# Fitting a nanobody to the helical surface of FliS

A helical surface that mixes oily side chains with polar and charged ones poses a chemical problem: a binder must cover the oily parts while leaving each polar group either a partner or access to water. The target here is such a surface on FliS, a flagellar export chaperone from Vagococcus.

Target sequence: MTYNNKGNSAYVNNQILTASPKKLIEILYEAGIKHSKLAIFHLDQGNLQEINTQLIKVQDIVLELKYAVAPTPDSDVPDQLISLYDFMYNQLLLANTEKNKERVELVKKMLEELLETWLVL

Starting nanobody: EVQLVESGGGLVQPGGSLTLSCAASGSIFSSLDMAWYRQAPGKKRELVAGITYLGFTFYMDSVKGRFTISRDNAKNSVYLQMNSLRAEDTAVYYCAAILWVGRSGYEYWGQGTLVTVSS

Computed backbone of the complex, before any changes:
Amino acid sequence: MTYNNKGNSAYVNNQILTASPKKLIEILYEAGIKHSKLAIFHLDQGNLQEINTQLIKVQDIVLELKYAVAPTPDSDVPDQLISLYDFMYNQLLLANTEKNKERVELVKKMLEELLETWLVL
Amino acid sequence: EVQLVESGGGLVQPGGSLTLSCAASGSIFSSLDMAWYRQAPGKKRELVAGITYLGFTFYMDSVKGRFTISRDNAKNSVYLQMNSLRAEDTAVYYCAAILWVGRSGYEYWGQGTLVTVSS
């Protein structure tokens, strides 16, 4: 399967449509962190509908990140990264079922570390 | 059904090393995400390190650079190499696994192995 980040030609001018491939991934990491923070806040407040809404947004972002990974036959890094995104997705499903803030905090920390790494590439 | 058995715990001096092992039952080991957790007396269980089914590793900040998680799919085993051990590393260490079946996640846990770091 081939990832094609350049397939944005059908969209009218907006920030996402004009962002570079590197900037698009940065935006996804930042959004994942934002919605993870919101999910943690609502877990603390007991707002069940908002917990579900925010966790689904993080799950969708993690899937988008997974599908953005470009395969390379010379490296294990793309496959390892895909498996990390699978782990994060699974943690978010369990977090929502269990209303478990610690699982969301783990995913948020992973997204923060990925963003830090991404920014220096 | 996945059964997990930890081994390798013991008494060690500060600055010493130990290797923990976790053997998993069954033919699905290569599909499992694996992790080590620990529980010190009077504290809640905390994640120490994890390794995804395709080998991505991650660690809590206090063990980065000192601990290394690895897996051997041919031996159905995951390992935790612990170097430069400190008194605060004293805990019961638990092996954990997650299996996904469709949209359901199943967690499996071992019985734990005690690591004591004391002079």

Every structure and binding effect described here is computed rather than measured. Residues are numbered sequentially along each chain, not by an antibody scheme. Each candidate adds one mutation to the template, the best design so far, and is compared with it.

## The CDR loops facing target Leu94 and Phe87

Problem: Is the candidate with alanine in place of Gly105, in CDR3, predicted to outperform the starting nanobody at binding?

Solution: Yes, it is, and it becomes the template. Glycine only grazes target Leu94, whereas alanine packs against it. The added methyl group probably supplies useful hydrophobic contact.

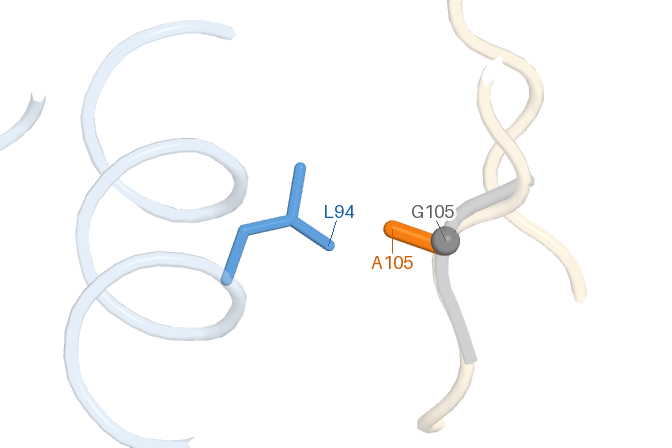
Alanine in place of Gly105 beside target Leu94, with the old residue gray, the new orange and the target blue. Here and below, any dashes link polar atoms that lie close in one sampled model; only those that persist from model to model count as bonds in the text.

Problem: Assess whether asparagine in place of Asp33, in CDR1, is likely to raise or lower affinity.

Solution: Predicted affinity falls sharply. Asp33 rests against target Phe87, but with asparagine no reliable complex emerges. The two side chains are similar in size, suggesting that charge or hydrogen bonding matters, though the contact does not show how.

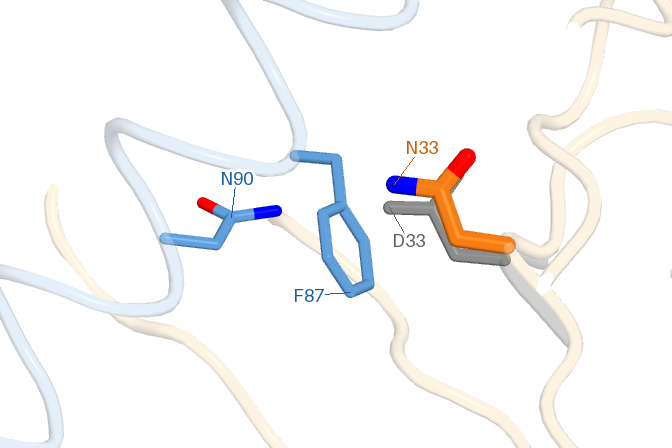
Asparagine in place of Asp33, with target Phe87 and Asn90.

Problem: Does the candidate with arginine in place of Phe58, in CDR2, lose predicted affinity?

Solution: Yes, a great deal. The original ring lies against target Phe87 and Met110, and the candidate cannot be placed with confidence. A charged group is probably ill suited to this oily patch.

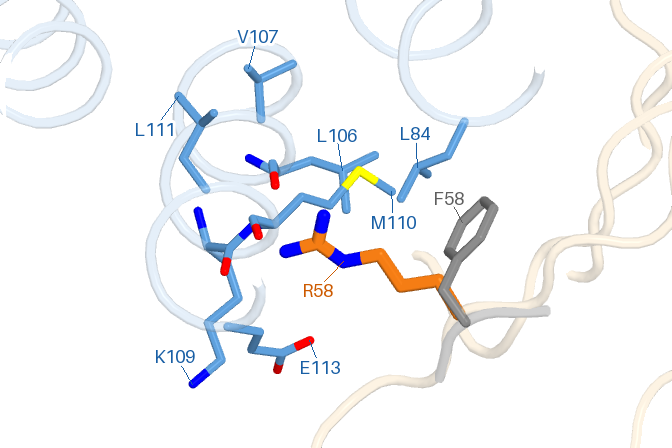
Arginine in place of Phe58, overlaid on the earlier pose, with target residues including Leu84, Leu106 and Met110.

Problem: Is aspartate in place of Ala105 expected to outperform the template?

Solution: No, it is expected to bind far worse. Alanine contacts target Leu94, while aspartate leaves the binding mode uncertain. Pressing a carboxylate against leucine would strip away water without offering a polar partner.

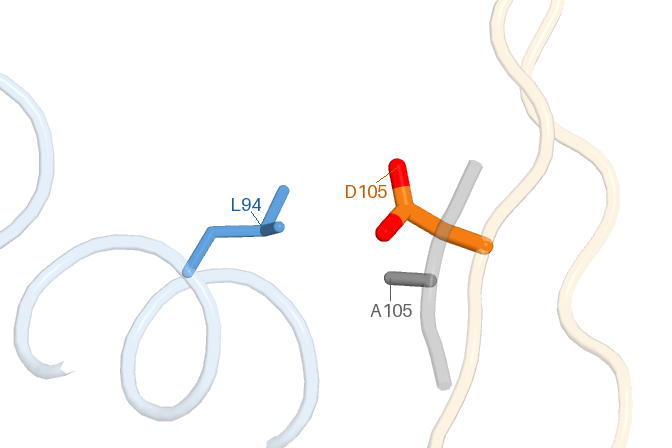
Aspartate in place of Ala105, beside target Leu94.

Problem: Assess whether tyrosine in place of Asp33 is likely to strengthen or weaken binding.

Solution: Modelled binding weakens greatly. No dependable arrangement replaces the one in which aspartate meets target Phe87. Tyrosine may be too bulky, but the asparagine result suggests a need for aspartate itself.

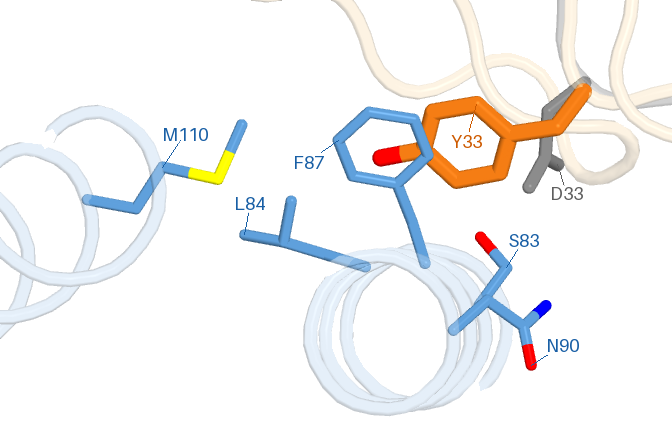
Tyrosine in place of Asp33, overlaid on the earlier pose, with target residues including Phe87 and Asn90.

## CDR2 and the helix around target Ser83

Problem: Does leucine in place of Phe56 cost predicted affinity?

Solution: Yes, heavily. Phe56 nestles against target Gln80, Leu81 and Leu84, and the leucine candidate has no convincing placement. Leucine is also hydrophobic, so the ring's breadth or flatness may be what counts.

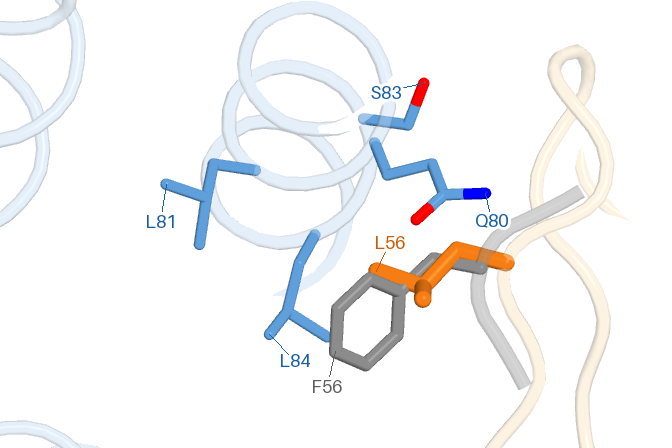
Leucine in place of Phe56, with target Gln80, Leu81, Ser83 and Leu84.

Problem: Is methionine in place of Phe58 predicted to outperform the template?

Solution: No, it falls far short. The packing on target Phe87 and Met110 gives way to an uncertain complex. Methionine is uncharged, so the feature missing from both it and arginine may be a rigid aromatic face.

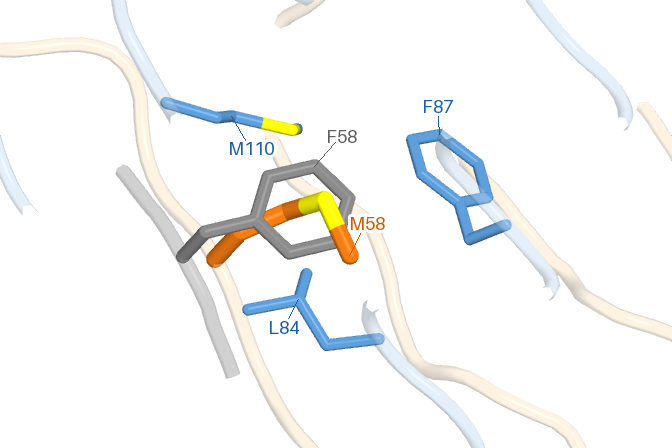
Methionine in place of Phe58, with target Leu84, Phe87 and Met110.

Problem: Assess whether the candidate with serine in place of Thr52 is likely to gain or lose affinity.

Solution: A large loss is predicted. Thr52 both hydrogen-bonds to target Ser83 and packs against it; with serine, the nanobody's position becomes doubtful. Serine keeps the hydroxyl, which points to a role for threonine's methyl group.

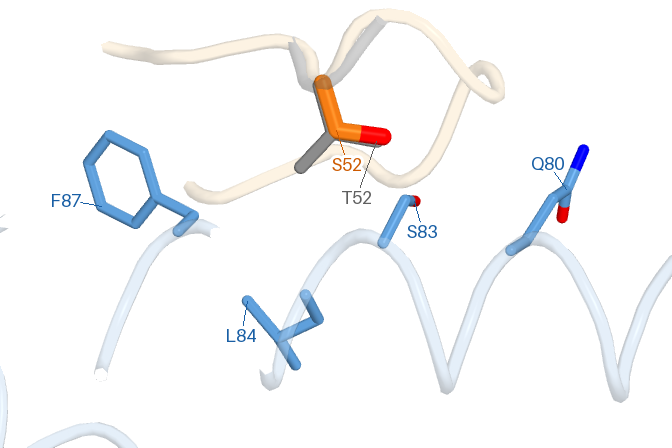
Serine in place of Thr52, overlaid on the earlier pose, with target Gln80, Ser83, Leu84 and Phe87.

Problem: Does valine in place of Phe56 reduce computed affinity?

Solution: Yes, severely. The ring spans target Gln80, Leu81 and Leu84, whereas valine yields no trustworthy complex. As with leucine, a smaller aliphatic group seems unable to cover this surface.

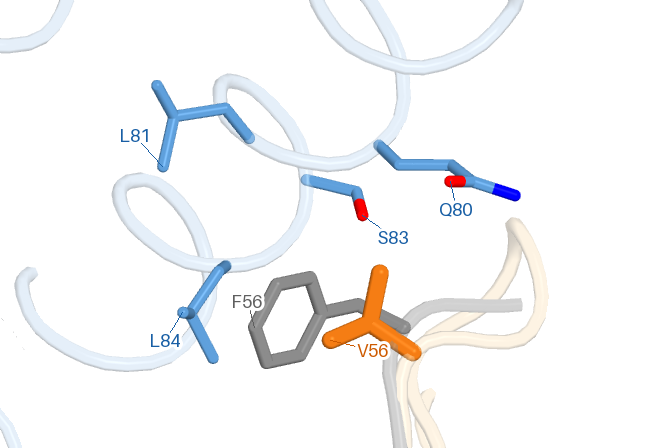
Valine in place of Phe56, with target Gln80, Leu81, Ser83 and Leu84.

Problem: Is serine in place of Gly55 expected to outperform the template?

Solution: Yes, predicted binding improves, and Ser55 is carried forward. Both residues merely brush target Gln80, so the contacts do not explain the gain.

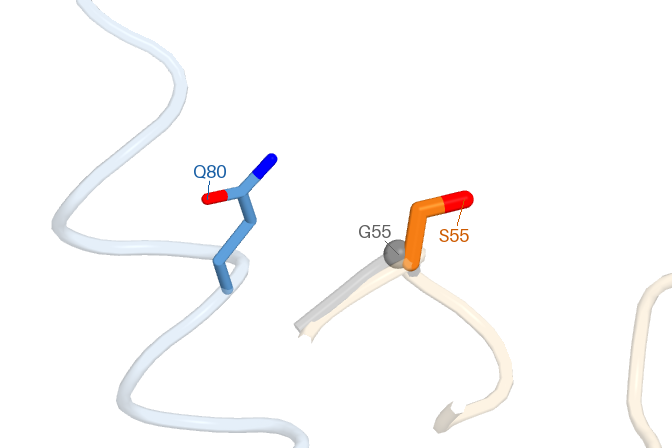
Serine in place of Gly55, near target Gln80.

## CDR3 over target Asn90

Problem: Assess whether glycine in place of Trp100 is likely to raise or lower affinity.

Solution: Predicted affinity rises greatly, making this candidate the template. Tryptophan presses on target Tyr89 and Asn90, while glycine scarcely reaches target Asp86 and Asn90. The bulky indole may keep the rest of the loop from seating well.

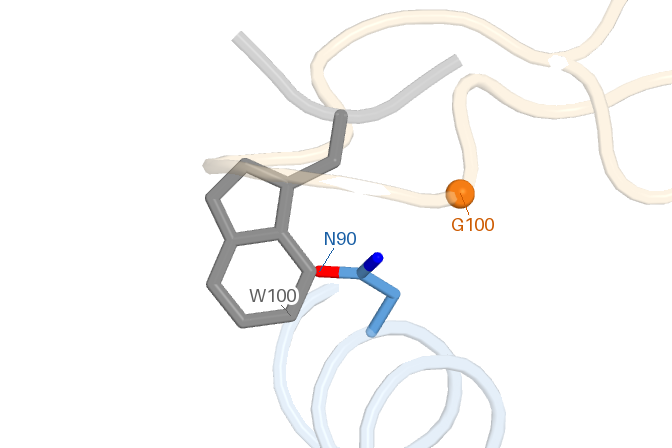
Glycine in place of Trp100 near target Asn90, with the old binder overlaid on the new pose.

Problem: Does the candidate with asparagine in place of Gly100 lose predicted affinity?

Solution: No, it is roughly preserved, and the template keeps glycine. Asparagine packs against target Asn90 and hydrogen-bonds to it, where glycine hardly makes contact. This modest side chain apparently fits, but its bond may only repay the cost of displacing water.

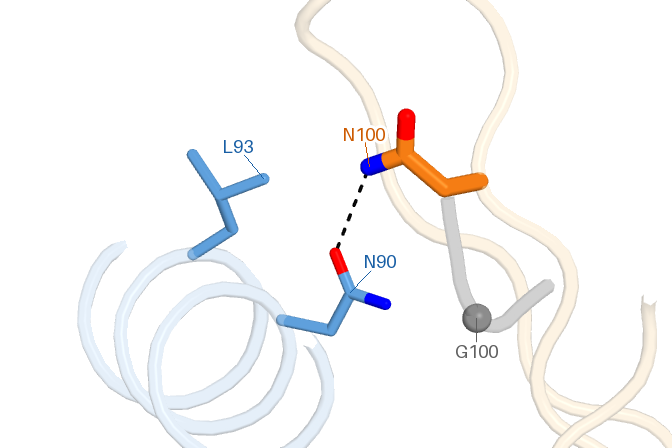
Asparagine in place of Gly100 near target Asn90 and Leu93, with the old binder overlaid on the new pose.

## CDR2 and CDR3 across the helical face

Problem: Is glycine in place of Leu54, in CDR2, predicted to outperform the template?

Solution: Yes, it is, and Gly54 joins the template. Leucine leans on target Asp79 and Ser83, whereas glycine forms a backbone hydrogen bond to that serine. This polar spot plausibly suits the backbone better than an oily side chain.

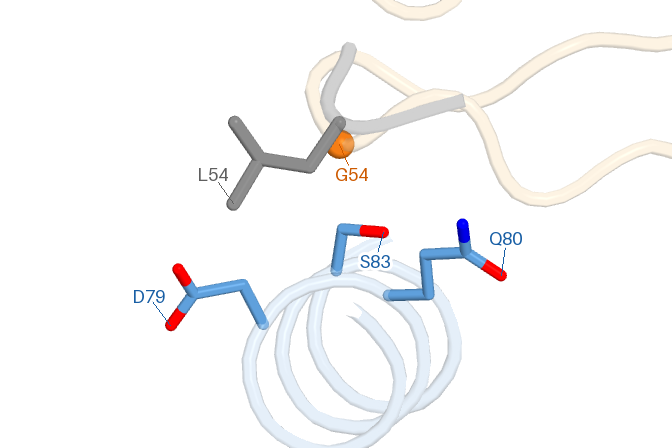
Glycine in place of Leu54, with target Asp79, Gln80 and Ser83.

Problem: Assess whether isoleucine in place of Phe58 is likely to strengthen or weaken binding.

Solution: Binding is predicted to weaken. Isoleucine still meets target Phe87 and Met110, but binder Ile98 loses its contact with target Leu94. The ring's shape may help set how the whole nanobody sits.

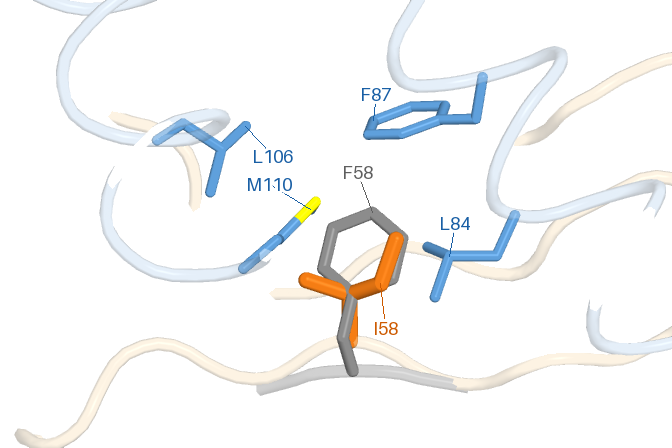
Isoleucine in place of Phe58, with target Leu84, Phe87, Leu106 and Met110.

Problem: Does tryptophan in place of Glu107, in CDR3, cost modelled affinity?

Solution: Yes, a great deal. Glu107 forms a salt bridge with target Arg103, despite lying near the similarly charged target Glu98. Tryptophan instead packs on target Leu94, while binder Ile98 shifts from that leucine to target Phe87 and binder Ala105 loses contact with target Leu93. The missing bridge and the rearranged packing may both contribute.

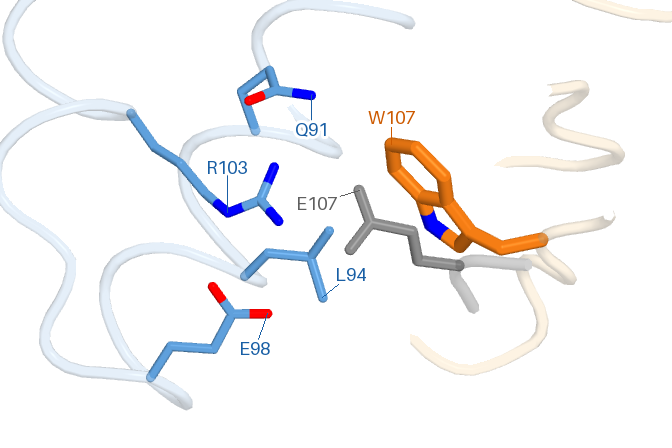
Tryptophan in place of Glu107, with target Gln91, Leu94, Glu98 and Arg103.

Problem: On the current template, is serine in place of Thr52 expected to bind better?

Solution: No, it is predicted to underperform. Serine retains the hydrogen bond and packing with target Ser83, but lacks the contact that threonine now makes with target Phe87. This again implicates the methyl group.

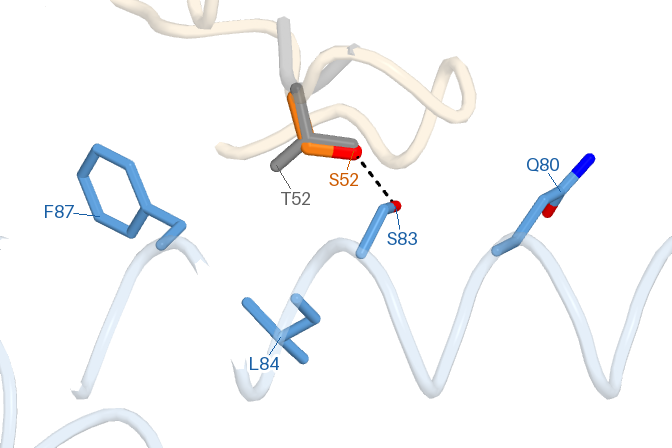
Serine in place of Thr52, with target Gln80, Ser83, Leu84 and Phe87.

Problem: Assess whether glycine in place of the binder's own Arg103, in CDR3, is likely to raise or lower affinity.

Solution: Likely neither; predicted affinity holds, and arginine stays. It only skims target Tyr89 and Leu93, and glycine just skims the latter, so this side chain seems to contribute little.

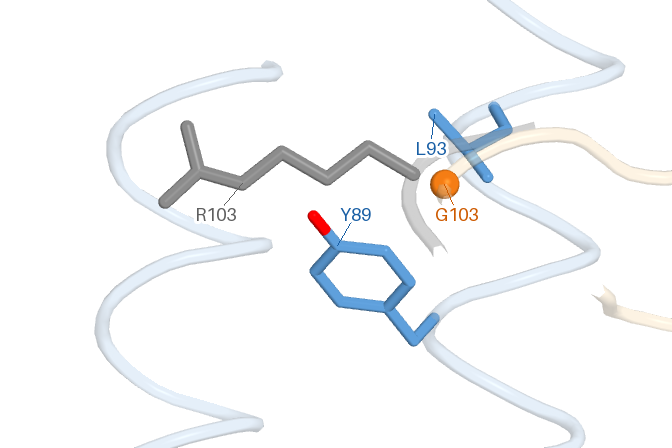
Glycine in place of binder Arg103, with target Tyr89 and Leu93.

Problem: Does the candidate with lysine in place of Ser55, in CDR2, lose predicted affinity?

Solution: No, it stays about level, and the template keeps serine. Either residue makes only glancing contact with target Gln80 and Ser83, so lysine's charge can probably remain in water.

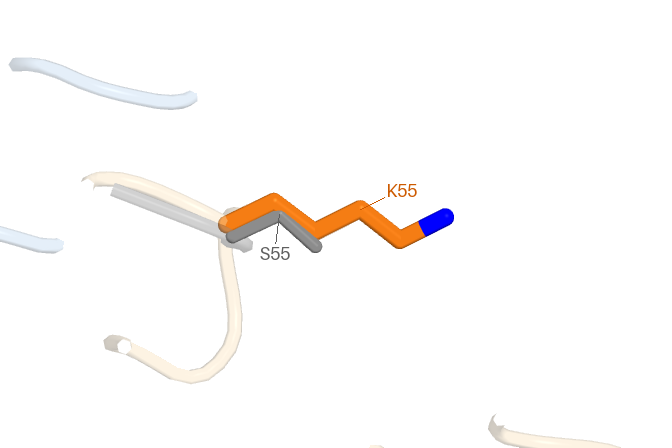
Lysine in place of Ser55, with no target residue near enough to be drawn.

## What the FliS surface asks of a binder

The best design overall has glycine in place of Leu54, serine in place of Gly55, glycine in place of Trp100 and alanine in place of Gly105. It is predicted to bind far better than the start, with a confidently modelled interface.

Final sequence: EVQLVESGGGLVQPGGSLTLSCAASGSIFSSLDMAWYRQAPGKKRELVAGITYGSFTFYMDSVKGRFTISRDNAKNSVYLQMNSLRAEDTAVYYCAAILGVGRSAYEYWGQGTLVTVSS

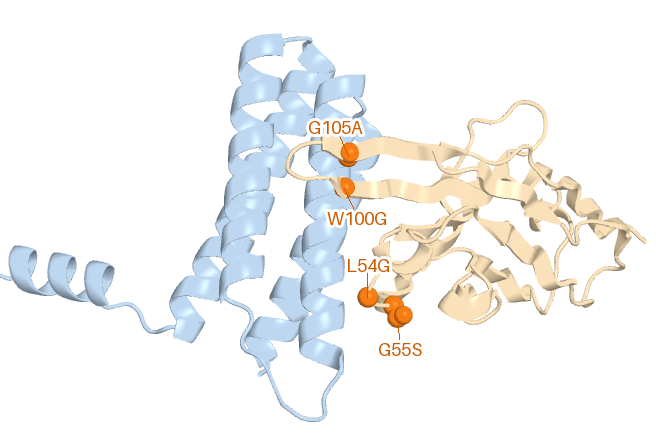
The final complex, with FliS pale blue, the nanobody pale orange and side chains that differ from the start as orange spheres.

The predictions favor two aromatic anchors in CDR2: Phe56 against target Gln80 and Leu84, and Phe58 against target Phe87 and Met110. Target Ser83 is best served by the binder's Thr52 and the backbone of Gly54, and CDR1 does best with Asp33. At binder position 55, serine fares better than glycine and about as well as lysine.

In CDR3, they favor a small hydrophobic side chain at 105 against target Leu94, glycine or asparagine at 100, and glutamate at 107 to pair with target Arg103. They argue against replacing either anchor ring with an aliphatic group, removing Thr52's methyl, swapping Asp33 for asparagine or tyrosine, placing arginine at 58 or aspartate at 105, and putting tryptophan at 100 or 107.